The target was a MerR family transcriptional regulator from Priestia: MNTVNQFIDVSYHREKDGFEERKKVAKSIMDKELYEQFYPSEKFVYGDSYASVPNDLQLYVQQYDGGQEEVEVIAEFTNHLVIKDENVDDQTHDIIKVSLRKEENKWVVYSIEE

The starting nanobody, numbered sequentially along its chain, was: AVQLQASGGGFVQPGGSLRLSCAASGFTFIIEMTGWFRQAPGKEREFVSAILSTGALTYYADSVKGRFTISRDNSKNTVYLQMNSLRAEDTATYYCAATNSYYSTYDDEDLYNYWGQGTQVTVSS

Predicted structure:
């Protein structure tokens, strides 16, 4: 599930470095409505000392025979939050349901649930 | 979209206490930080307090430090502001606000994308 790996890697990776590149990828793999919920403002900024990085991704897919127009994937991963200037170094565990549909021969993410 | 609902305002004598609540609903998991601002009649809106969605950091305006405590409830997407030792100068409409960004300018209202309705706090003899 390359699309779900990309989705987690770009949407849950939050830091200044590479943000615009990740946002661009996110736009190409999300439907418009979901993208606008993730990126509602051009003033989206992370400070130099802030980084949240997803790790240890595991995906759980329902049986899929290649004929479905929609799929649901459970993504389980950790978020590693570091705020250097505040001496924050924390990990949290996330499980989300990612919903995808096929649009013009490619999969796009259209919904997530926690 | 994210919706915020502020509540808990009221009338209180100087030295009293109130607790404000900010309940978030909708697409809430993009929220990085939730804060409180206040505006007294004829004055500019000013920063009061903020908390990261993880709870890892809290911020306070100097004027409220030591008297107000911000906290969160993980199970209900609710942020609280406990206001103790209230003074007449704390009289204002209090607004909760949220942002999907984190930056060193946590006290800048332009950082915040989502705003709740105000709740009135009046501190008077």
């Amino acid at each position: 599930m390359n699309t779900v790996n990309q989705f987690i890697d770009v949407s849950y990776h939050r830091e200044k470095d590479g943000f615009e590149e990740r946002k661009k990828v996110a736009k190409s793999i999300m439907d418009k409505e979901l993208y606008e919920q993730f990126y509602p403002s051009e003033k989206f900024v992370y400070g130099d000392s802030y980084a949240s990085v997803p790790n240890d991704l595991q995906l759980y897919v329902q049986q899929y025979d290649g004929g479905q127009e929609e799929v649901e994937v459970i993504a389980e991963f950790t978020n590693h939050l570091v705020i250097k200037d505040e001496n924050v170094d924390d990990q949290t565990h996330d499980i989300i349901k990612v919903s995808l549909r096929k649009e013009e021969n490619k999969w796009v993410v259209y919904s997530i649930e926690e | 979209a994210v919706q915020l609902q502020a509540s808990g305002g009221g009338f209180v004598q100087p030295g009293g206490s109130l607790r404000l609540s900010c309940a978030a609903s909708g697409f809430t998991f993009i929220i990085e930080m939730t804060g409180w601002f206040r505006q007294a009649p004829g004055k500019e809106r000013e920063f009061v307090s903020a908390i990261l969605s993880t709870g890892a950091l809290t911020y306070y305006a100097d004027s409220v430090k030591g008297r107000f405590t911000i906290s969160r409830d993980n199970s209900k997407n609710t942020v609280y502001l406990q206001m103790n030792s209230l003074r007449a100068e704390d009289t204002a409409t209090y607004y909760c606000a949220a942002t999907n960004s984190y930056y060193s300018t946590y006290d800048d209202e332009d950082l915040y994308n989502y705003w709740g309705q105000g709740t009135q706090v009046t501190v008077s003899s």

All structures and binding effects here were predicted by computation, not measured in a lab.

Round 1 tried F27W/I30V in CDR1. F27 lay against target L34, Q37, F38 and I112, and I30 against target F38. The variant was predicted to bind more weakly than the starting design, which stayed the running best. W27 reached target E33 but left F38 and I112, while V30 touched target Q37 and F38. The larger indole may have fitted this hydrophobic patch poorly, though the two mutations were not separated.

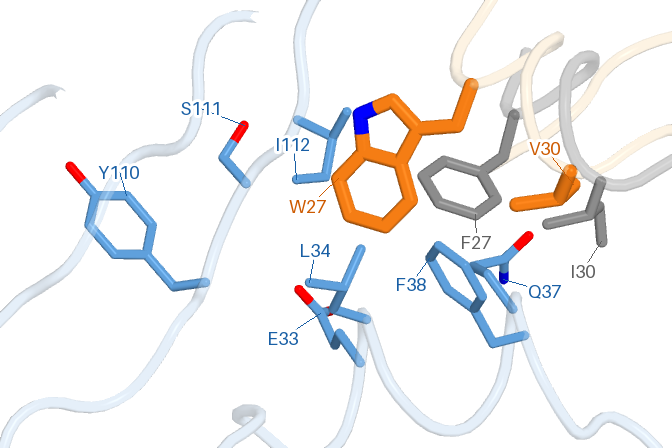
F27W/I30V near target L34, Q37, F38 and I112, with old side chains gray, new ones orange and target residues blue. Each close-up shows one of several predicted models, with close polar atoms joined by dashes; a bond that most other predictions lack is treated as absent in the text.

Round 2 paired I30M with A56V in CDR2, where the old side chains touched target F38 and V88, respectively. The computed comparison favored the variant, so both mutations were carried forward. M30 additionally reached target R14 and F44, and V56 added target D90. The flexible methionine and bulkier valine probably filled spare room at the interface.

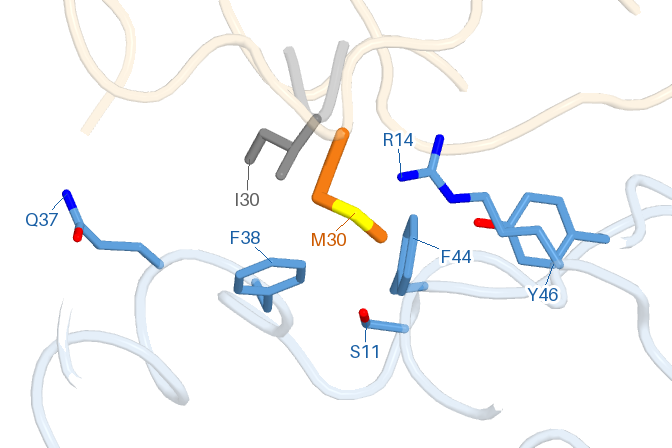
I30M beside target R14, F38, F44 and Y46.

Round 3 was F29Y/Y59N/S101G. F29 rested on target I112, E113 and E114, with a backbone hydrogen bond to target R14. Y59 in CDR2 grazed target E86, and S101 in CDR3 hydrogen-bonded to the backbone of target V45. With these mutations, the binder was expected to bind less avidly, and they were dropped. Y29 kept only target I112 and E114, N59 had no lasting contact, and G101 lost the hydrogen bond. Glycine may also have loosened the loop.

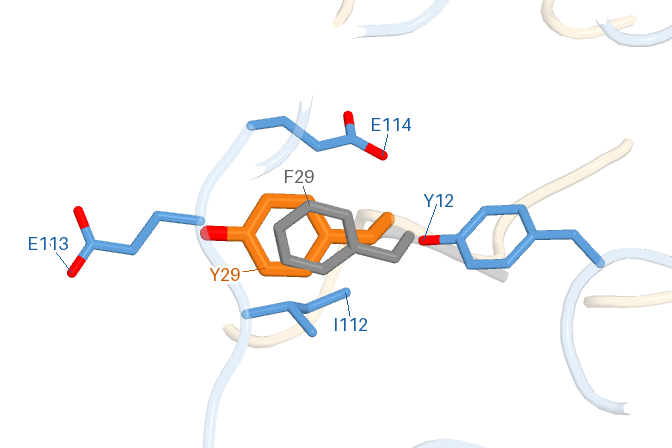
F29Y with target Y12, I112, E113 and E114.

Round 4 tested F29M/E32W, replacing the ring on target I112 to E114 and a CDR1 glutamate that formed a salt bridge with target R14 and a hydrogen bond with target Y50. What this produced was weaker predicted binding. M29 retained target I112 and E114, and W32 lay on target Y50, L81 and I83. The new hydrophobic contact apparently did not repay the lost polar bonds and phenyl ring.

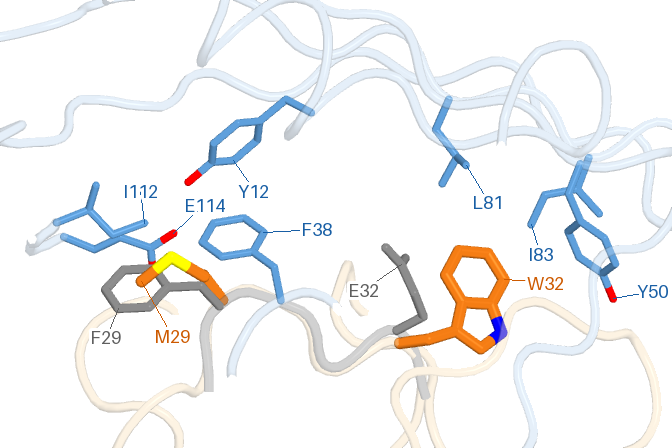
F29M/E32W among target Y50, L81, I83, I112 and E114.

Round 5 made V56Y/L57K in CDR2. V56 had touched target V88 and D90, and L57 target E86 and V88. The modelled interface was far less stable, so the running best stood. Y56 found no new partners, while K57 formed a salt bridge with target E86 but left V88. An exposed salt bridge competes with water, and this one may have been a poor trade for hydrophobic packing.

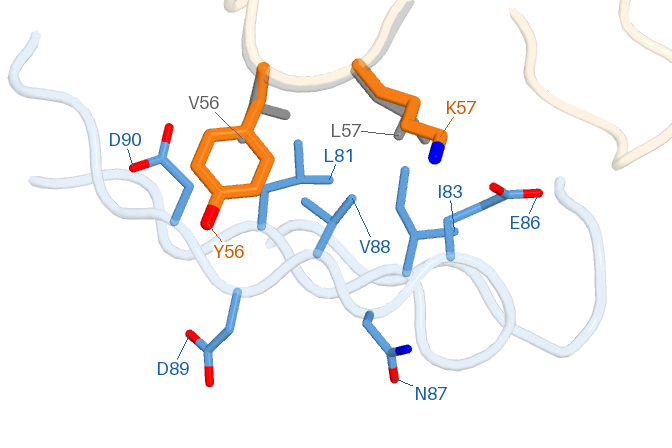
V56Y/L57K near target E86, V88 and D90.

Round 6 combined V56L/S101K/Y102H. V56 sat on target V88 and D90, S101 bonded to target V45, and Y102 lay on target Y50 and I83 while pairing backbones with target G47. This variant was predicted to bind far more weakly than the running best. It could not be placed reliably on the target, so no contacts were available to explain the loss.

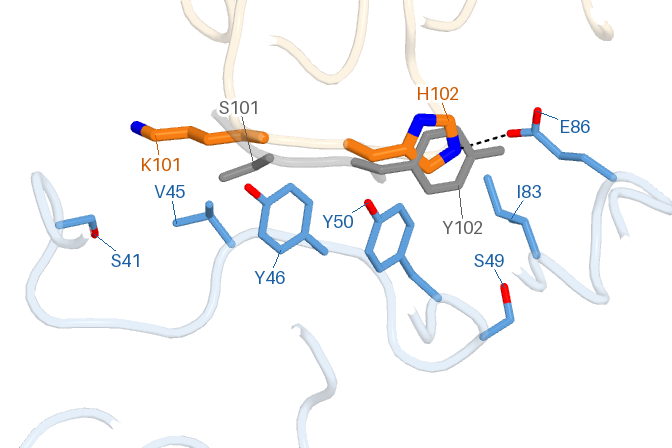
S101K/Y102H with target V45, Y46, Y50 and I83.

Round 7 introduced F27Y/Y59H/E109P. F27 occupied the patch of target L34, Q37, F38 and I112, Y59 brushed target E86, and E109 in CDR3 had no consistent partner. Against the running best, predicted binding improved, and all three were kept. Contacts at the mutated positions were unchanged and did not explain the gain. Elsewhere, binder A1 and T28 gained hydrogen bonds to target Q37 and E114, while binder E32 lost its salt bridge to target R14. A small adjustment of the loops may have contributed.

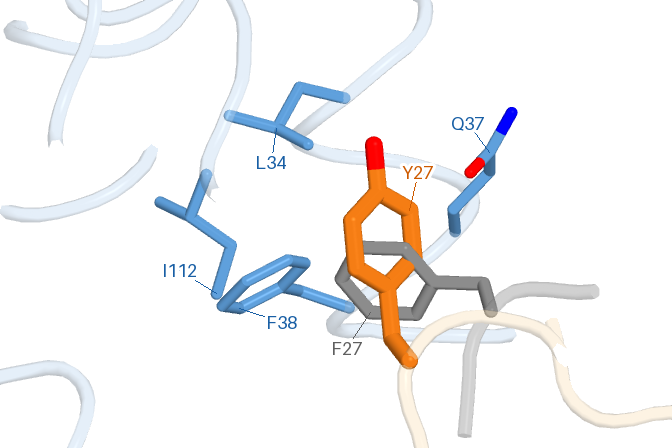
F27Y against target L34, Q37, F38 and I112.

Round 8 tried S101E/Y103F. By now S101 touched target Y46 and Y50 and hydrogen-bonded to the backbone of target G47, while Y103 bonded to the backbone of target V45. With this pair, the binder was expected to hold the target far less avidly. The pose shifted, both new side chains met target F44, and both hydrogen bonds disappeared. The two hydroxyl-bearing residues had probably helped align CDR3 with this target loop.

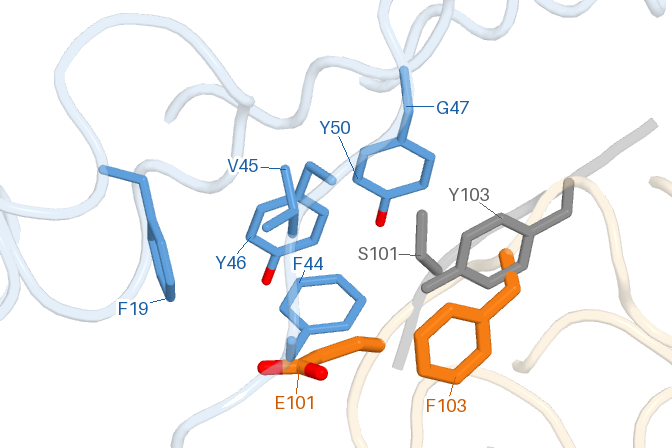
S101E/Y103F beside target F44, V45, Y46 and G47.

Round 9 was S101G/S104D, changing the serine bonded to target G47 and another that only skimmed target D85. The result was weaker computed binding, and neither was kept. G101 made only faint contact. D104 hydrogen-bonded to target S49 but sat close to the negatively charged target D85, so charge repulsion may have added to the loss of the S101 bond.

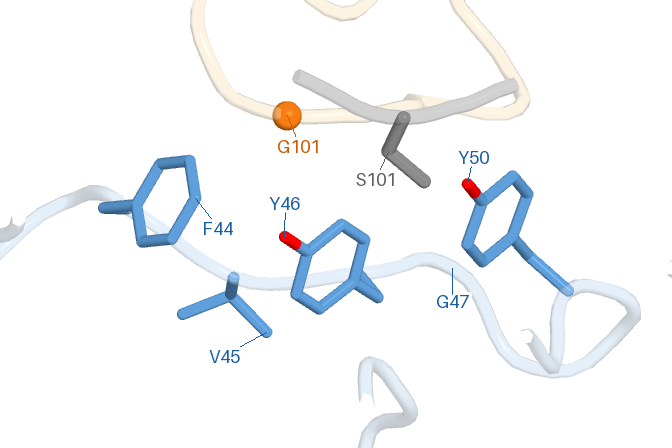
S101G near target F44, Y46, G47 and Y50.

Round 10 tested Y27L/N100M/S101W. Y27 covered the patch around target L34 and F38, N100 in CDR3 touched target F44, and S101 held target G47. The interface afterward was predicted to be far less stable. L27 hardly reached the target, M100 moved onto target Q37 and F38, and W101 spread over target R14, F19, Y39 and Y46. Those contacts apparently could not replace an aromatic ring at 27 and the serine's fit.

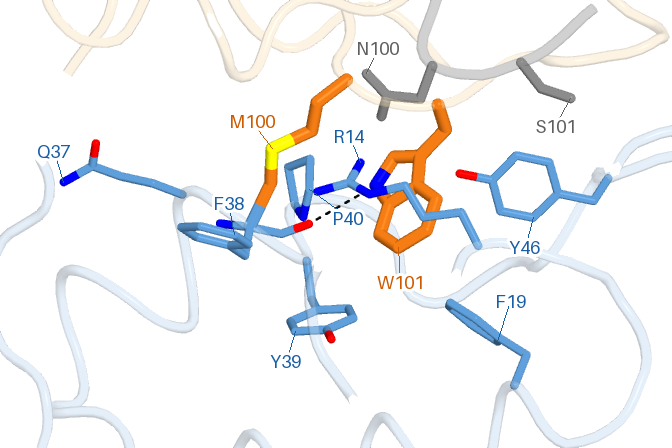
N100M/S101W among target R14, F19, Q37, F38 and Y46.

Round 11 made E32K/S101W, replacing residues hydrogen-bonded to target Y50 and G47, respectively. The variant was expected to show far weaker binding than the running best, and no dependable pose emerged. Lysine near target R14 and a bulky ring in a serine's place were plausible liabilities, but neither could be checked against contacts.

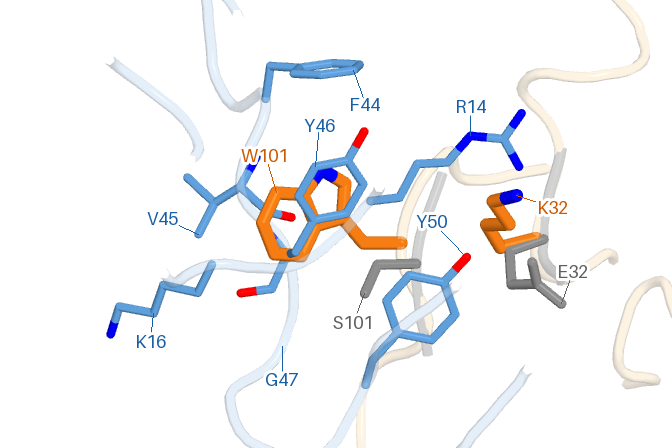
E32K/S101W laid onto the earlier design's pose, with target R14, K16, Y46 and Y50.

Round 12 introduced T54D/N113E/Y114D. T54 in CDR2 lightly touched target L81, D90 and T92. In CDR3, N113 had no persistent contact and Y114 grazed target P40. The computed comparison came out far worse, and the binding geometry was uncertain. Extra negative charge may have been unwelcome on this acidic target, particularly beside its D90.

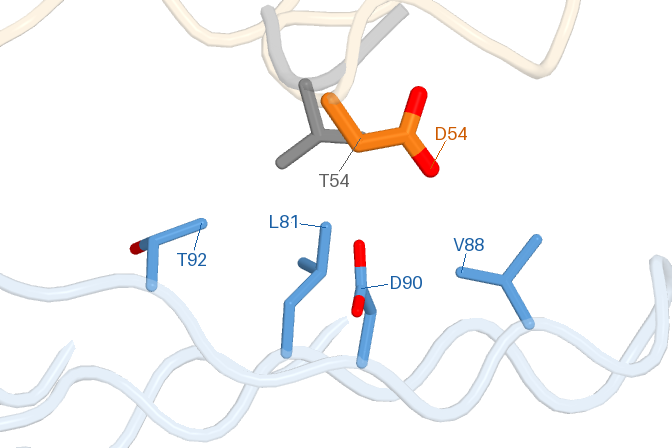
T54D overlaid on the earlier pose, near target L81, V88, D90 and T92.

Round 13 was F29V/T54V. F29 then touched target Y12, R14, F38, I112 and E114, while T54 skimmed the surface around target T92. With these mutations, the modelled binder held on far less tightly. V29 kept only target E114, and V54 settled against target T92. The likeliest cause was that a short, branched valine could not span the surface the ring had covered.

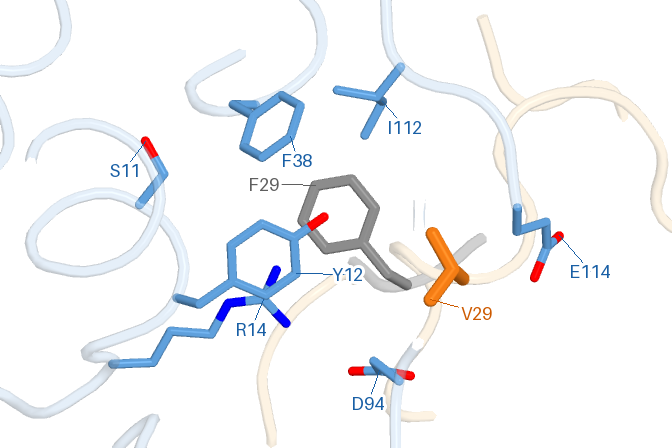
F29V with target Y12, R14, F38, I112 and E114.

Round 14 tried Y27F/L52Y. Y27 lay on target L34, Q37, F38 and I112, and L52 in CDR2 on target L81 and I83. What the pair produced was far weaker predicted binding, leaving the round 7 design as the running best. F27 kept the same partners, but Y52 lost target L81. Tyrosine may have been too bulky or polar for these aliphatic strand residues.

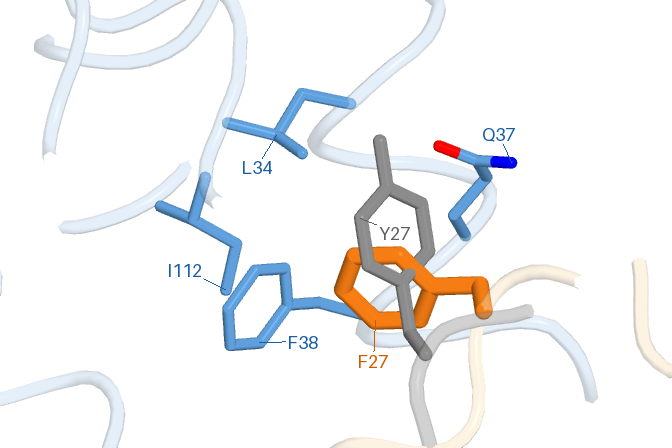
Y27F beside target L34, Q37, F38 and I112.

Round 15 tested Y27F/N113F, changing the same ring on target L34 and F38 along with an asparagine that lacked a steady partner. The modelled interface was more stable, and this became the running best. F27 held its patch, F113 covered target P40 and F44, and binder S104 gained a hydrogen bond to target D85. Since round 14 shared Y27F, the contrast pointed to L52Y as harmful and the new hydrophobic contact of F113 as helpful, although Y27F was never tested alone.

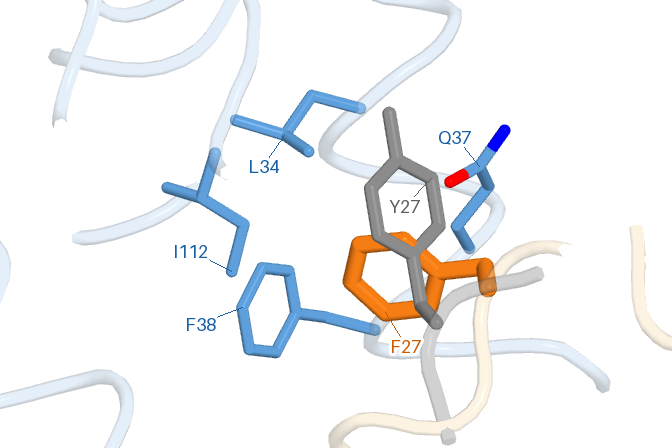
Y27F with target L34, Q37, F38 and I112 around it.

Round 16 made N100I/S104H, where N100 touched target F44 and S104 hydrogen-bonded to target D85. The variant was predicted to bind more weakly than the running best and was dropped. I100 added target P40, but H104 lost the hydrogen bond, and binder M30 came away from target F44. Those losses may have outweighed the extra packing.

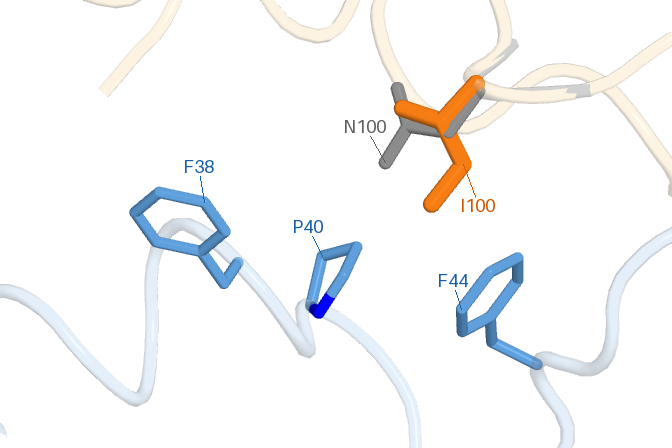
N100I near target F38, P40 and F44.

Round 17 was M30D/Y102Q. M30 nestled against target F38, F44 and Y46, while Y102 lay on target Y50 and I83 and hydrogen-bonded to target E86. Compared with the running best, computed binding was far worse, with no trustworthy pose to inspect. Putting a charge among aromatic rings and removing the tyrosine's broad face could each have been costly.

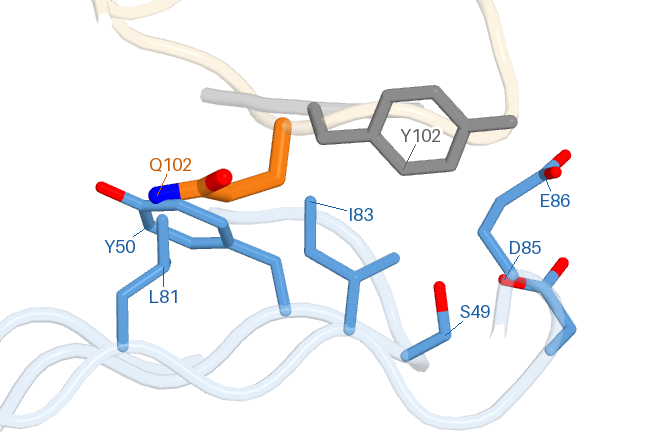
Y102Q superimposed on the earlier pose, with target Y50, I83 and E86.

The best design overall came from round 15 and was predicted to bind far better than the start, with a confidently modelled interface. It carried I30M/A56V/Y59H/E109P/N113F, position 27 having returned to phenylalanine.

Its sequence was: AVQLQASGGGFVQPGGSLRLSCAASGFTFMIEMTGWFRQAPGKEREFVSAILSTGVLTHYADSVKGRFTISRDNSKNTVYLQMNSLRAEDTATYYCAATNSYYSTYDDPDLYFYWGQGTQVTVSS

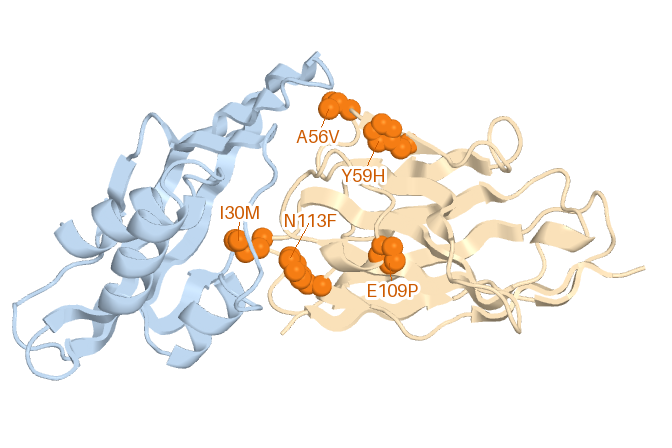
The whole final complex, with the target pale blue, the binder pale orange and side chains that differ from the start as orange spheres.

The predictions favored hydrophobic coverage supported by a few well-placed hydrogen bonds. In CDR1, that meant phenylalanine or tyrosine at 27 against target L34, F38 and I112, phenylalanine at 29 over target I112 to E114, methionine at 30 among target F38, F44 and Y46, and glutamate at 32 bonding to target Y50. In CDR2, they favored aliphatic L52, V56 and L57 along target I83, V88 and E86. In CDR3, they favored serines at 101 and 104 for target G47 and D85, tyrosines at 102 and 103 for target Y50 and V45, and phenylalanine at 113 over target P40 and F44.

Because mutations always came in groups, the warnings remained inferences. The predictions went against variants that removed the rings at binder positions 27, 29 or 102, replaced E32 or S101, put tyrosine at 52 or 56, or added acidic side chains near target D85, D90 or the target's aromatic cluster.